# Designing a minibinder for a nuclear transport factor 2 family protein

The target is a nuclear transport factor 2 family protein from Hyphomicrobiales.

Target sequence: MSRNYEAIREHYAGNDRGDLDAMLAPVTGQTVWREMEGSAYPGTYVGRGDIIAGVFQKIGTDWENYRFTLDRLIDGGDTIVAIGTYSGTFKKTGKAMSARVVHVWDMEDGHAARFEQFADTRMMEKATR

Starting binder sequence: NDDDEELTDEELKEDHKEFLKLVKKQMRVVLEDFFDESKVDKLVKEAVKEAKKYVKKNPKKKLKGLRLRIAQGLMAKFDKIIAKARKKKGLKN

The predicted pose of the binder on its target:
């Protein structure tokens, strides 16, 4: 398994255990993080602070027990692909959500240059109504 | 401690101490992108105060495994001030 694969595996493991350093380790001030159009928090976020504030803090506000469960991690060398499932309960409706997700990580010099999320936006949106 | 196991009172105290450290660290990472050191220091103190209130209201709650999500939800109070600062940086860049 490549160094890039191991770094991204540790990112997900760190997130699961609440380890901010491990979660952020592949992310730099130049990382371009794209949340899919049609998802909950669509747009482009650049750098650790922007990503946390624009995506993760909003998730924490809106959802109870929100989790990404990693099913498969594909080692493409400089491209790492994670396949898994988002789950959680939307606080305002009390509805459970389960949505299939792909994350694509483009790696440069041991860090993520780009992250892109592709999600079953219909399943995510249904929980919010 | 395992995420699924009940914690002793001493283990809960350490768990909550780690949560407060996480809040401080996360908010410094977030705020340093947008504000100078003086304002970062002020806002981080406010964030830690909110986290202390949460711990006082939830003295028996195990936070390990959940602490990132809980911190993120609590710190959403700062989203408006951060959103304004993001707009200013985007216009300058």
């Amino acid at each position: 398994m490549s160094r890039n694969y191991e770094a991204i595996r540790e990112h997900y493991a760190g997130n699961d255990r609440g380890d901010l350093d491990a979660m952020l380790a592949p992310v730099t001030g130049q990382t371009v993080w794209r949340e899919m159009e049609g998802s909950a928090y669509p747009g482009t976020y650049v750098g650790r602070g922007d990503i946390i504030a624009g995506v993760f803090q909003k998730i924490g506000t809106d959802w109870e027990n929100y989790r990404f469960t990693l099913d498969r991690l594909i080692d493409g060398g400089d491209t790492i692909v994670a396949i898994g499932t988002y789950s959680g309960t939307f606080k305002k409706t009390g509805k459970a959500m389960s949505a299939r997700v792909v994350h694509v990580w483009d790696m440069e010099d041991g860090h993520a240059a780009r992250f892109e999320q592709f999600a079953d936006t219909r399943m995510m949106e249904k929980a919010t109504r | 401690n395992d995420d699924d196991e009940e914690l002793t009172d001493e283990e809960l105290k350490e768990d909550h101490k780690e949560f407060l450290k996480l809040v401080k660290k996360q908010m410094r990472v977030v705020l340093e992108d947008f504000f100078d050191e003086s304002k970062v220091d002020k806002l981080v103190k406010e964030a830690v105060k909110e986290a202390k209130k949460y711990v006082k209201k939830n003295p028996k709650k195990k936070l390990k495994g959940l602490r990132l999500r809980i911190a993120q939800g609590l710190m959403a109070k700062f989203d408006k001030i951060i959103a304004k600062a993001r707009k200013k940086k985007g216009l300058k860049n």

All structures and outcomes here are computed, not measured, and real binding may differ.

## 1. Gln72→Met

Going by predicted binding, should the binder mutation Gln72→Met be kept or tossed? Toss it; predicted binding worsens sharply.

In the starting design, Gln72 on the binder's third helix rests against the target's Phe56 and Gln57. Methionine has a similar reach but no amide, and the mutant cannot be placed reliably on the target. The site may need a polar tip, though no new contacts are available to confirm this.

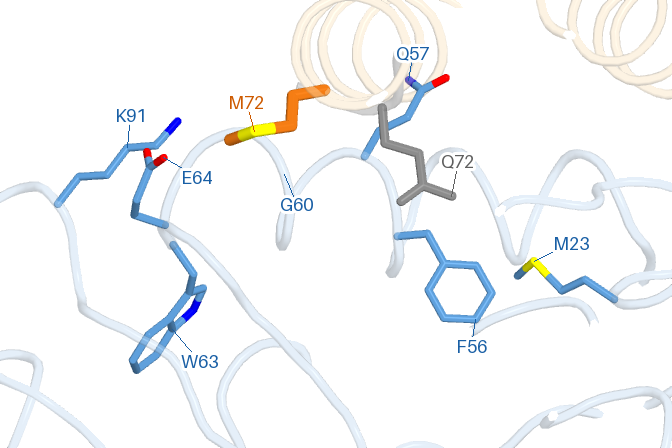
Gln72→Met is overlaid on the earlier pose near target Phe56 and Gln57, with the old side chain gray, the new one orange and target residues blue. These views use one predicted model apiece and draw its polar contacts as dashes; the text counts only contacts that most of the models share.

## 2. Asp79→Ile

Is the Asp79→Ile mutant expected to bind better or worse than the best design so far? Much worse.

Asp79, further along the third helix, hydrogen bonds to the target's Gln57. Isoleucine's branched hydrocarbon side chain cannot do that, and the mutant has no dependable binding position. Losing the polar link probably contributes.

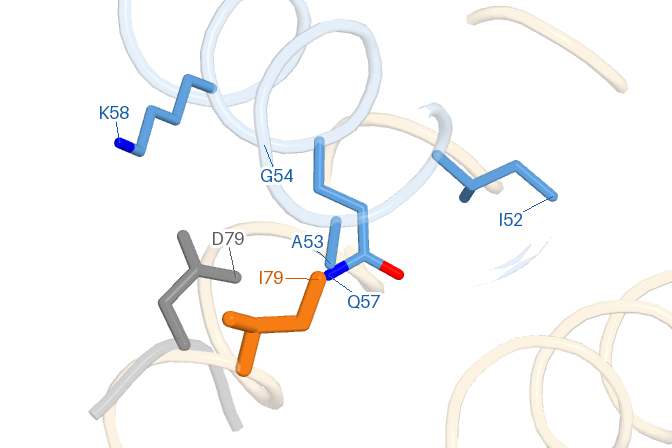
Asp79→Ile is overlaid on the earlier pose beside target Ala53, Gln57 and Lys58.

## 3. Phe34→His

Does Phe34→His reduce the binder's predicted affinity? No, it stays about the same, and the mutation is not adopted.

Phe34, on the first helix, lies against the target's Gly49. Histidine instead hydrogen bonds to target Asp50, while the binder's neighboring Asp33 loses its hydrogen bond to the Gly49 backbone. The gain and losses appear to cancel.

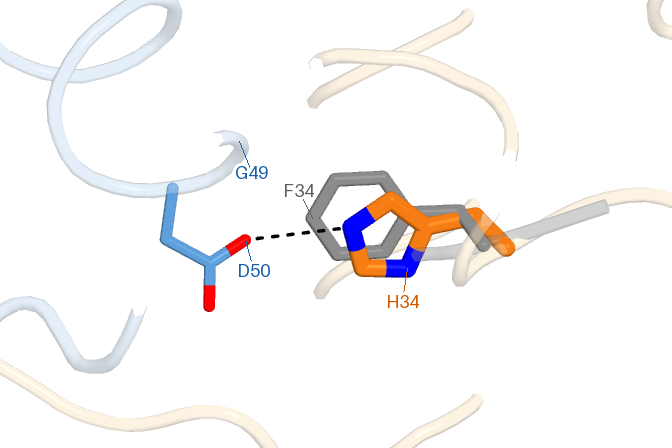
Phe34→His is shown with target Gly49 and Asp50.

## 4. Ala76→Gly

Ala76→Gly: keep or toss, as far as modelled binding goes? Keep; modelled binding improves, and this mutant becomes the best design so far.

Both alanine and glycine at this third-helix position only graze the target's Gln57 and Thr61. Elsewhere, binder Arg86 stops resting on target Tyr45. These contacts do not explain the gain, although removing a methyl group might let the helix settle more comfortably against the target.

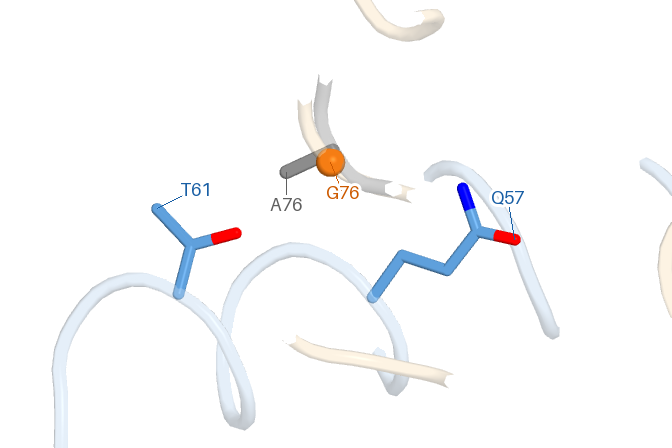
Ala76→Gly is shown with target Gln57 and Thr61.

## 5. Arg86→Trp

Would the Arg86→Trp mutant be predicted to bind better or worse than the best design so far, which now carries Gly76? Far worse.

Arg86, on the third helix, forms a salt bridge with the target's Asp50. Tryptophan is bulky, rigid and uncharged, and the prediction no longer settles on a trustworthy complex. The charge pair may well help hold this part of the helix in place.

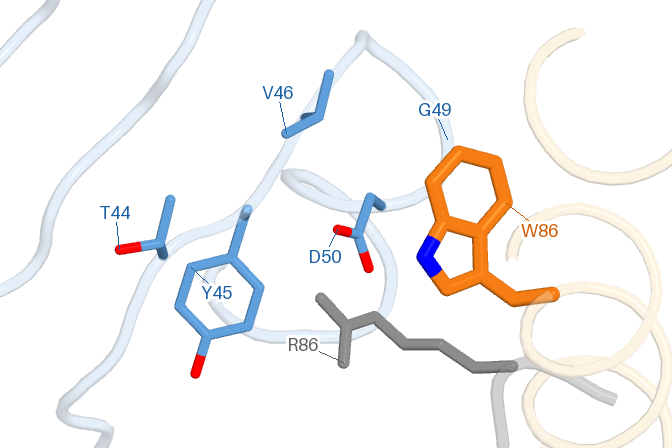
Arg86→Trp is shown near target Thr44, Tyr45 and Asp50.

## 6. Leu66→Asn

Does Leu66→Asn lower the computed affinity? No, it raises it greatly, and this mutant, which retains Gly76, becomes the best design so far.

Leu66 sits in a binder loop just before the third helix and has no lasting contact with the target. Asparagine only brushes target Arg67, but on the binder's first helix Asp33 and Phe34 both gain packing against target Gly49. The benefit may therefore be indirect. Asparagine often suits turns and the starts of helices, so it could help position the binder's two contact helices.

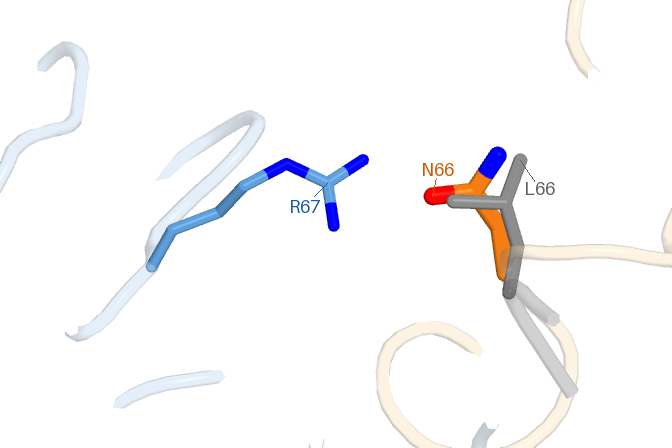
Leu66→Asn is shown with target Arg67.

## 7. Arg69→Trp

For predicted binding, is Arg69→Trp one to keep or to toss? Toss; the prediction worsens, leaving the design with Asn66 and Gly76 ahead.

Arg69, early in the third helix, lies close to the target's Arg67, which is also positively charged. Tryptophan removes that pairing and lies against Arg67 instead. This looks favorable, so the contacts do not account for the loss. Relieving an apparent repulsion does not guarantee a better design.

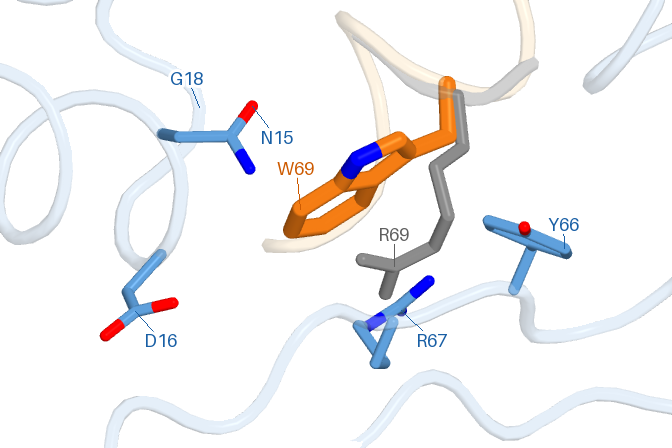
Arg69→Trp is shown with target Asn15, Tyr66 and Arg67.

## 8. Ala85→Tyr

Should the Ala85→Tyr mutant bind better or worse in the model than the best design so far? Worse.

Neither residue at this third-helix position makes steady contact with the target. Elsewhere, binder Arg69 gains packing against target Asn65, while the binder's terminal Asn93 comes away from target Tyr45. The large ring may shift the binder indirectly, but the cause is unclear.

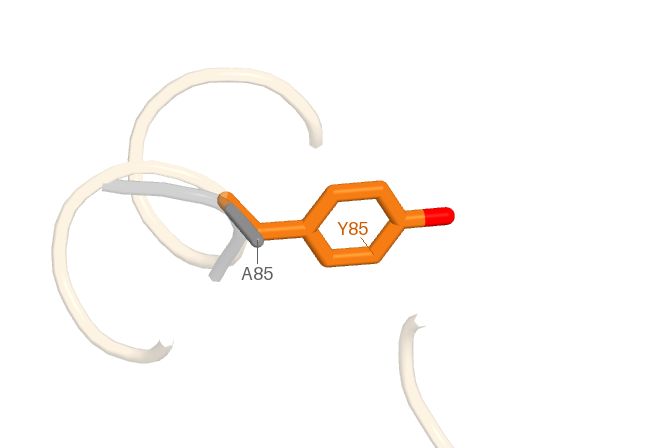
Ala85→Tyr is shown with no target residue near enough to draw.

## 9. Val30→His

Does Val30→His weaken predicted binding? Yes, severely.

Val30, on the first helix, fits against the target's Gly49 and Ile52, a surface suited to a compact nonpolar group. With the larger, more polar histidine, no reliable arrangement of the two proteins emerges. A poor match in size or polarity is the likely reason.

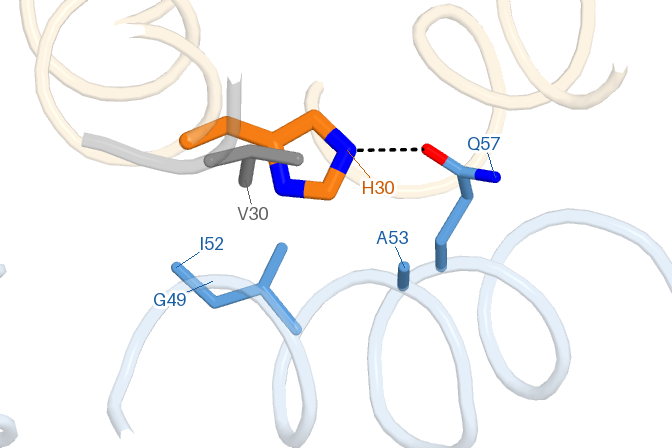
Val30→His is shown near target Gly49, Ile52 and Ala53.

## 10. Asp79→Glu

Asp79→Glu: keep or toss, judging by computed binding? Toss; computed binding worsens.

Glutamate keeps the charge but is one carbon longer. It loses aspartate's hydrogen bond to target Gln57 and only skims target Lys58. The binder's Gln26 and Gln72 also lose their hydrogen bond and packing, respectively, with Gln57, and its Phe34 leaves target Asp50.

New packing of binder Gln26 on target Leu20, and of binder Met75 on Gln57, does not compensate. Side-chain length seems to matter here, since the same charge alone is not enough.

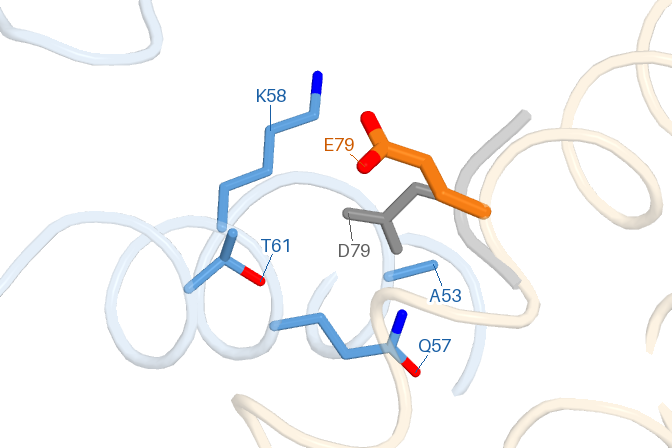
Asp79→Glu is shown with target Gln57 and Lys58.

## 11. Asp79→Ala

Is the Asp79→Ala mutant predicted to bind better or worse than the best design so far? Worse.

Alanine cannot replace the side-chain hydrogen bond and hardly reaches target Gln57. That residue also loses its hydrogen bonds with binder Gln26 and the Met75 backbone, along with its packing against binder Gln72. In exchange, Gln26 meets target Leu20, and Met75 leans on target Ile52 and Gln57.

Isoleucine, glutamate and alanine all fall short at position 79, suggesting that aspartate's short polar group supports a wider network around Gln57.

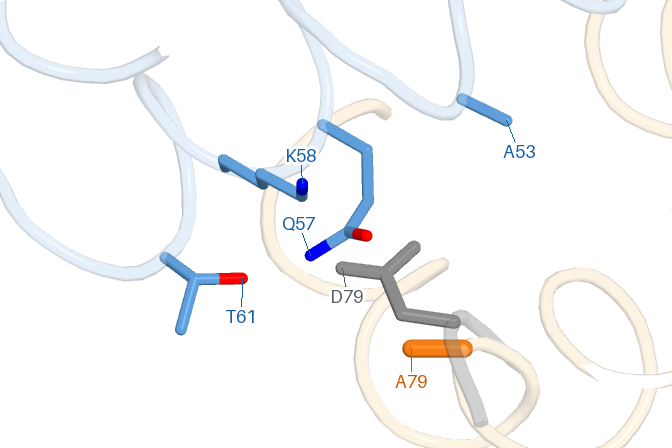
Asp79→Ala is shown with target Ala53 and Gln57.

## 12. Gln26→Tyr

Does Gln26→Tyr reduce the modelled affinity? Yes, it does.

Gln26, on the first helix, touches the target's Ile52 and hydrogen bonds to its Gln57. Tyrosine keeps both kinds of contact and adds packing against target Leu20 and Gln57. The extra contact leaves the loss unexplained, though a rigid ring may fit less easily than flexible glutamine.

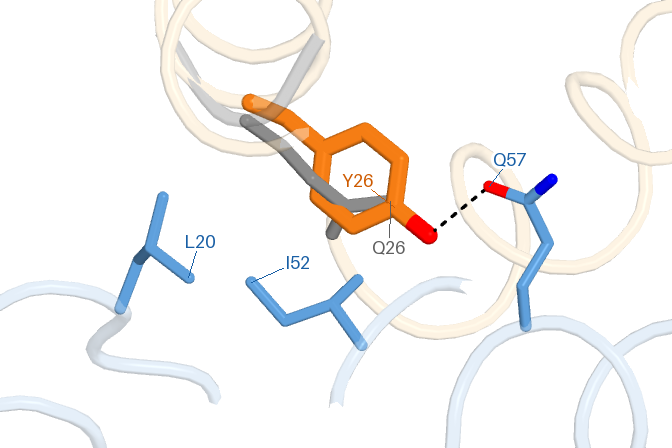
Gln26→Tyr is shown with target Leu20, Ile52 and Gln57.

## 13. Gly73→Glu

On predicted binding, does Gly73→Glu get kept or tossed? Tossed; predicted binding declines.

Gly73, on the third helix, hydrogen bonds through its backbone to the target's Thr61. Glutamate loses that bond, instead resting on target Gly60 and forming a salt bridge with target Lys91. The close backbone approach that glycine allows seems to be worth more than the new charge pair.

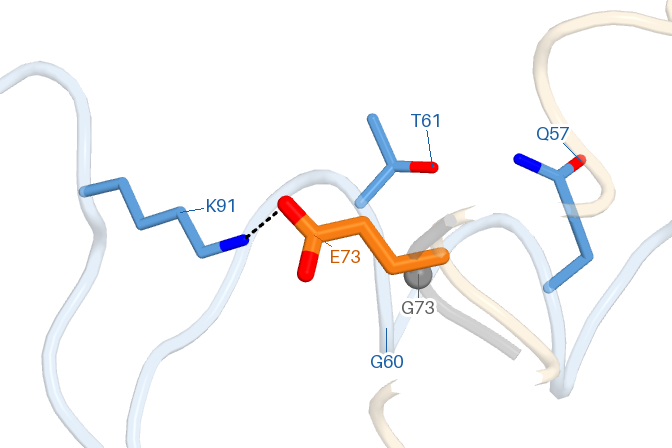
Gly73→Glu is shown with target Gly60, Thr61 and Lys91.

## 14. Val30→Ala

Would the Val30→Ala mutant be expected to bind better or worse than the best design so far? Worse.

Alanine still reaches target Ile52 but no longer covers target Gly49, and binder Asp33 loses its packing there too. The binder's Lys25, Gln26 and Val29 gain contact with target Asp21, Leu20 and Ile52, respectively, without making up the difference. Taken with the histidine result, this suggests that valine is close to the size the site prefers.

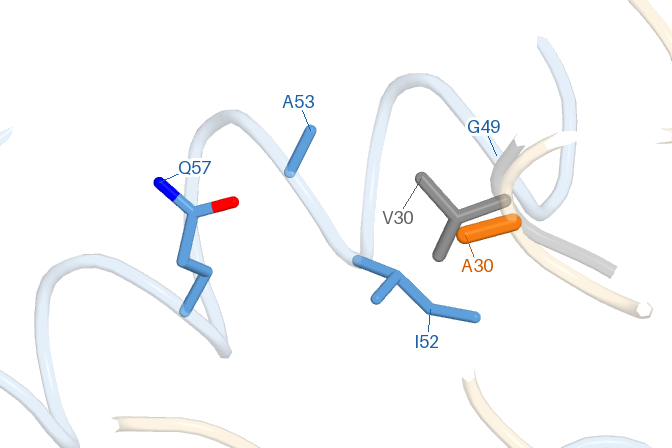
Val30→Ala is shown with target Gly49 and Ile52.

## 15. Leu68→Met

Does Leu68→Met lower the predicted affinity? No, it leaves it roughly unchanged, and leucine stays.

Leu68, early in the third helix, lies against the target's Gly18 and Leu20. Methionine preserves these contacts and extends to target Asn15 and Met23. The site seems to accept either nonpolar side chain, with no clear reward for the longer reach.

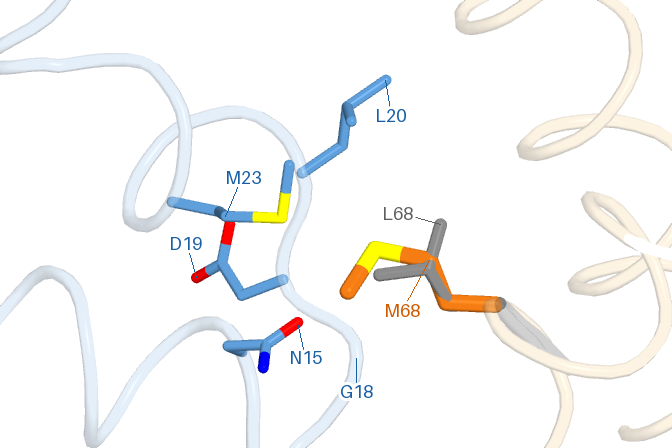
Leu68→Met is shown with target Asn15, Gly18, Leu20 and Met23.

## 16. Asp3→Glu

Asp3→Glu: keep or toss, by modelled binding? Either would do; modelled binding is essentially unaffected, and aspartate is retained.

Position 3 lies in the loop at the binder's N-terminus, where neither residue has lasting contact with the target. A swap that preserves charge away from the interface would be expected to matter little.

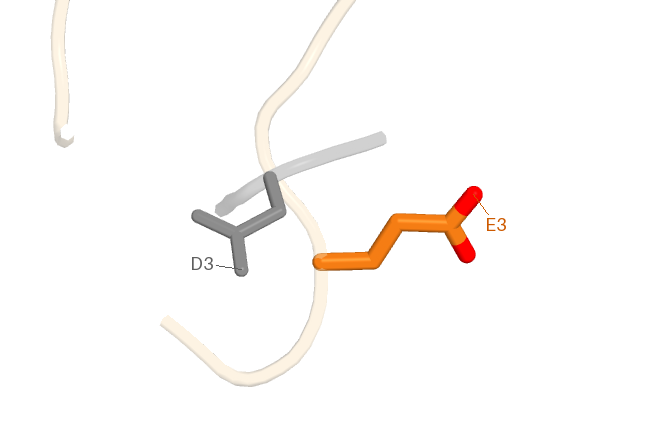
Asp3→Glu is shown with the old binder overlaid on the new pose and no target residue near enough to draw.

## 17. Gly73→Ala

Is the Gly73→Ala mutant computed to bind better or worse than the best design so far? Far worse.

The backbone hydrogen bond to target Thr61 disappears, alanine finds no steady contact, and the binder adopts a different pose. Both replacements at position 73 lose this bond, so even a methyl group may obstruct the close approach. Glutamate's new contacts may explain why it suffers less.

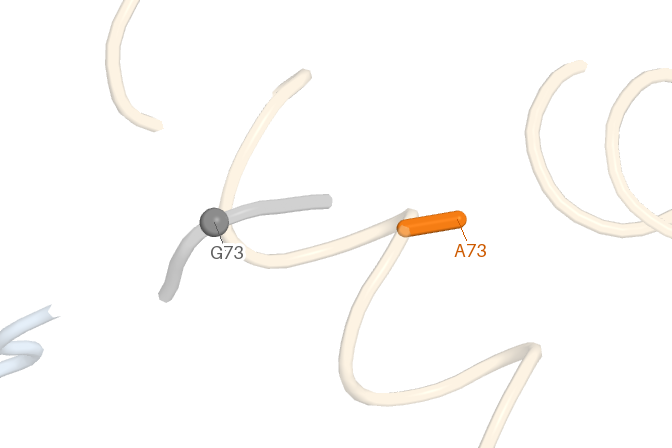
Gly73→Ala is shown with the old binder overlaid on the new pose and no target residue near enough to draw.

## The best design overall

The best design is mutant 6, carrying Leu66→Asn/Ala76→Gly. It is predicted to bind far better than the starting design, and its interface is modelled with confidence.

Final binder sequence: NDDDEELTDEELKEDHKEFLKLVKKQMRVVLEDFFDESKVDKLVKEAVKEAKKYVKKNPKKKLKGNRLRIAQGLMGKFDKIIAKARKKKGLKN

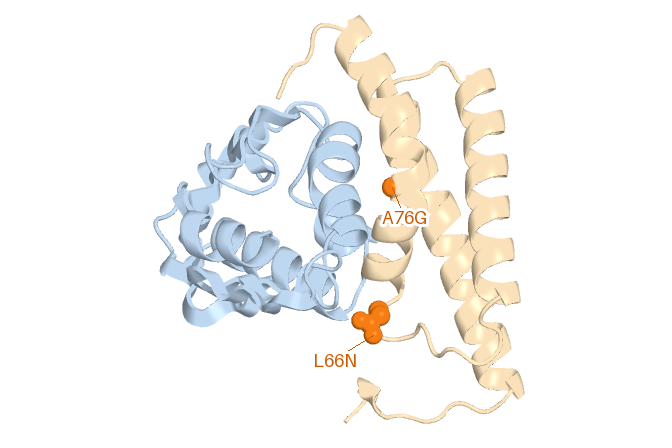
The final complex shows the target in pale blue and the binder in pale orange, with orange spheres marking the changes at Asn66 and Gly76.

## What this target wants from a binder

The predictions favor an interface carried by the binder's first and third helices, with polar partners gathered around target Gln57. Binder Gln26, Asp79 and the Met75 backbone hydrogen bond to it, while Gln72 lies against it and target Phe56. Nearby, glycine is favored at binder position 73, whose backbone bonds to target Thr61. Positively charged binder Arg86 pairs with target Asp50.

Compact, nonpolar valine is preferred at binder position 30, against target Gly49 and Ile52. Position 68 accepts leucine or methionine against target Leu20, and position 34 accepts phenylalanine or histidine near target Asp50. Binder Leu22, Lys25, Val29, Asp33, Ile82 and Asn93 also contact the target, but were not varied. Asn66 and Gly76 are favored despite making little direct contact, perhaps because they help seat the helices.

The predictions argue against adding a side chain at binder position 73, replacing Asp79, shrinking or enlarging Val30, and swapping Gln72 or Arg86 for a nonpolar residue. They also disfavor the large aromatic rings tried at positions 26, 69 and 85. On this target, preserving the existing fit and hydrogen bonds appears to matter more than adding contacts.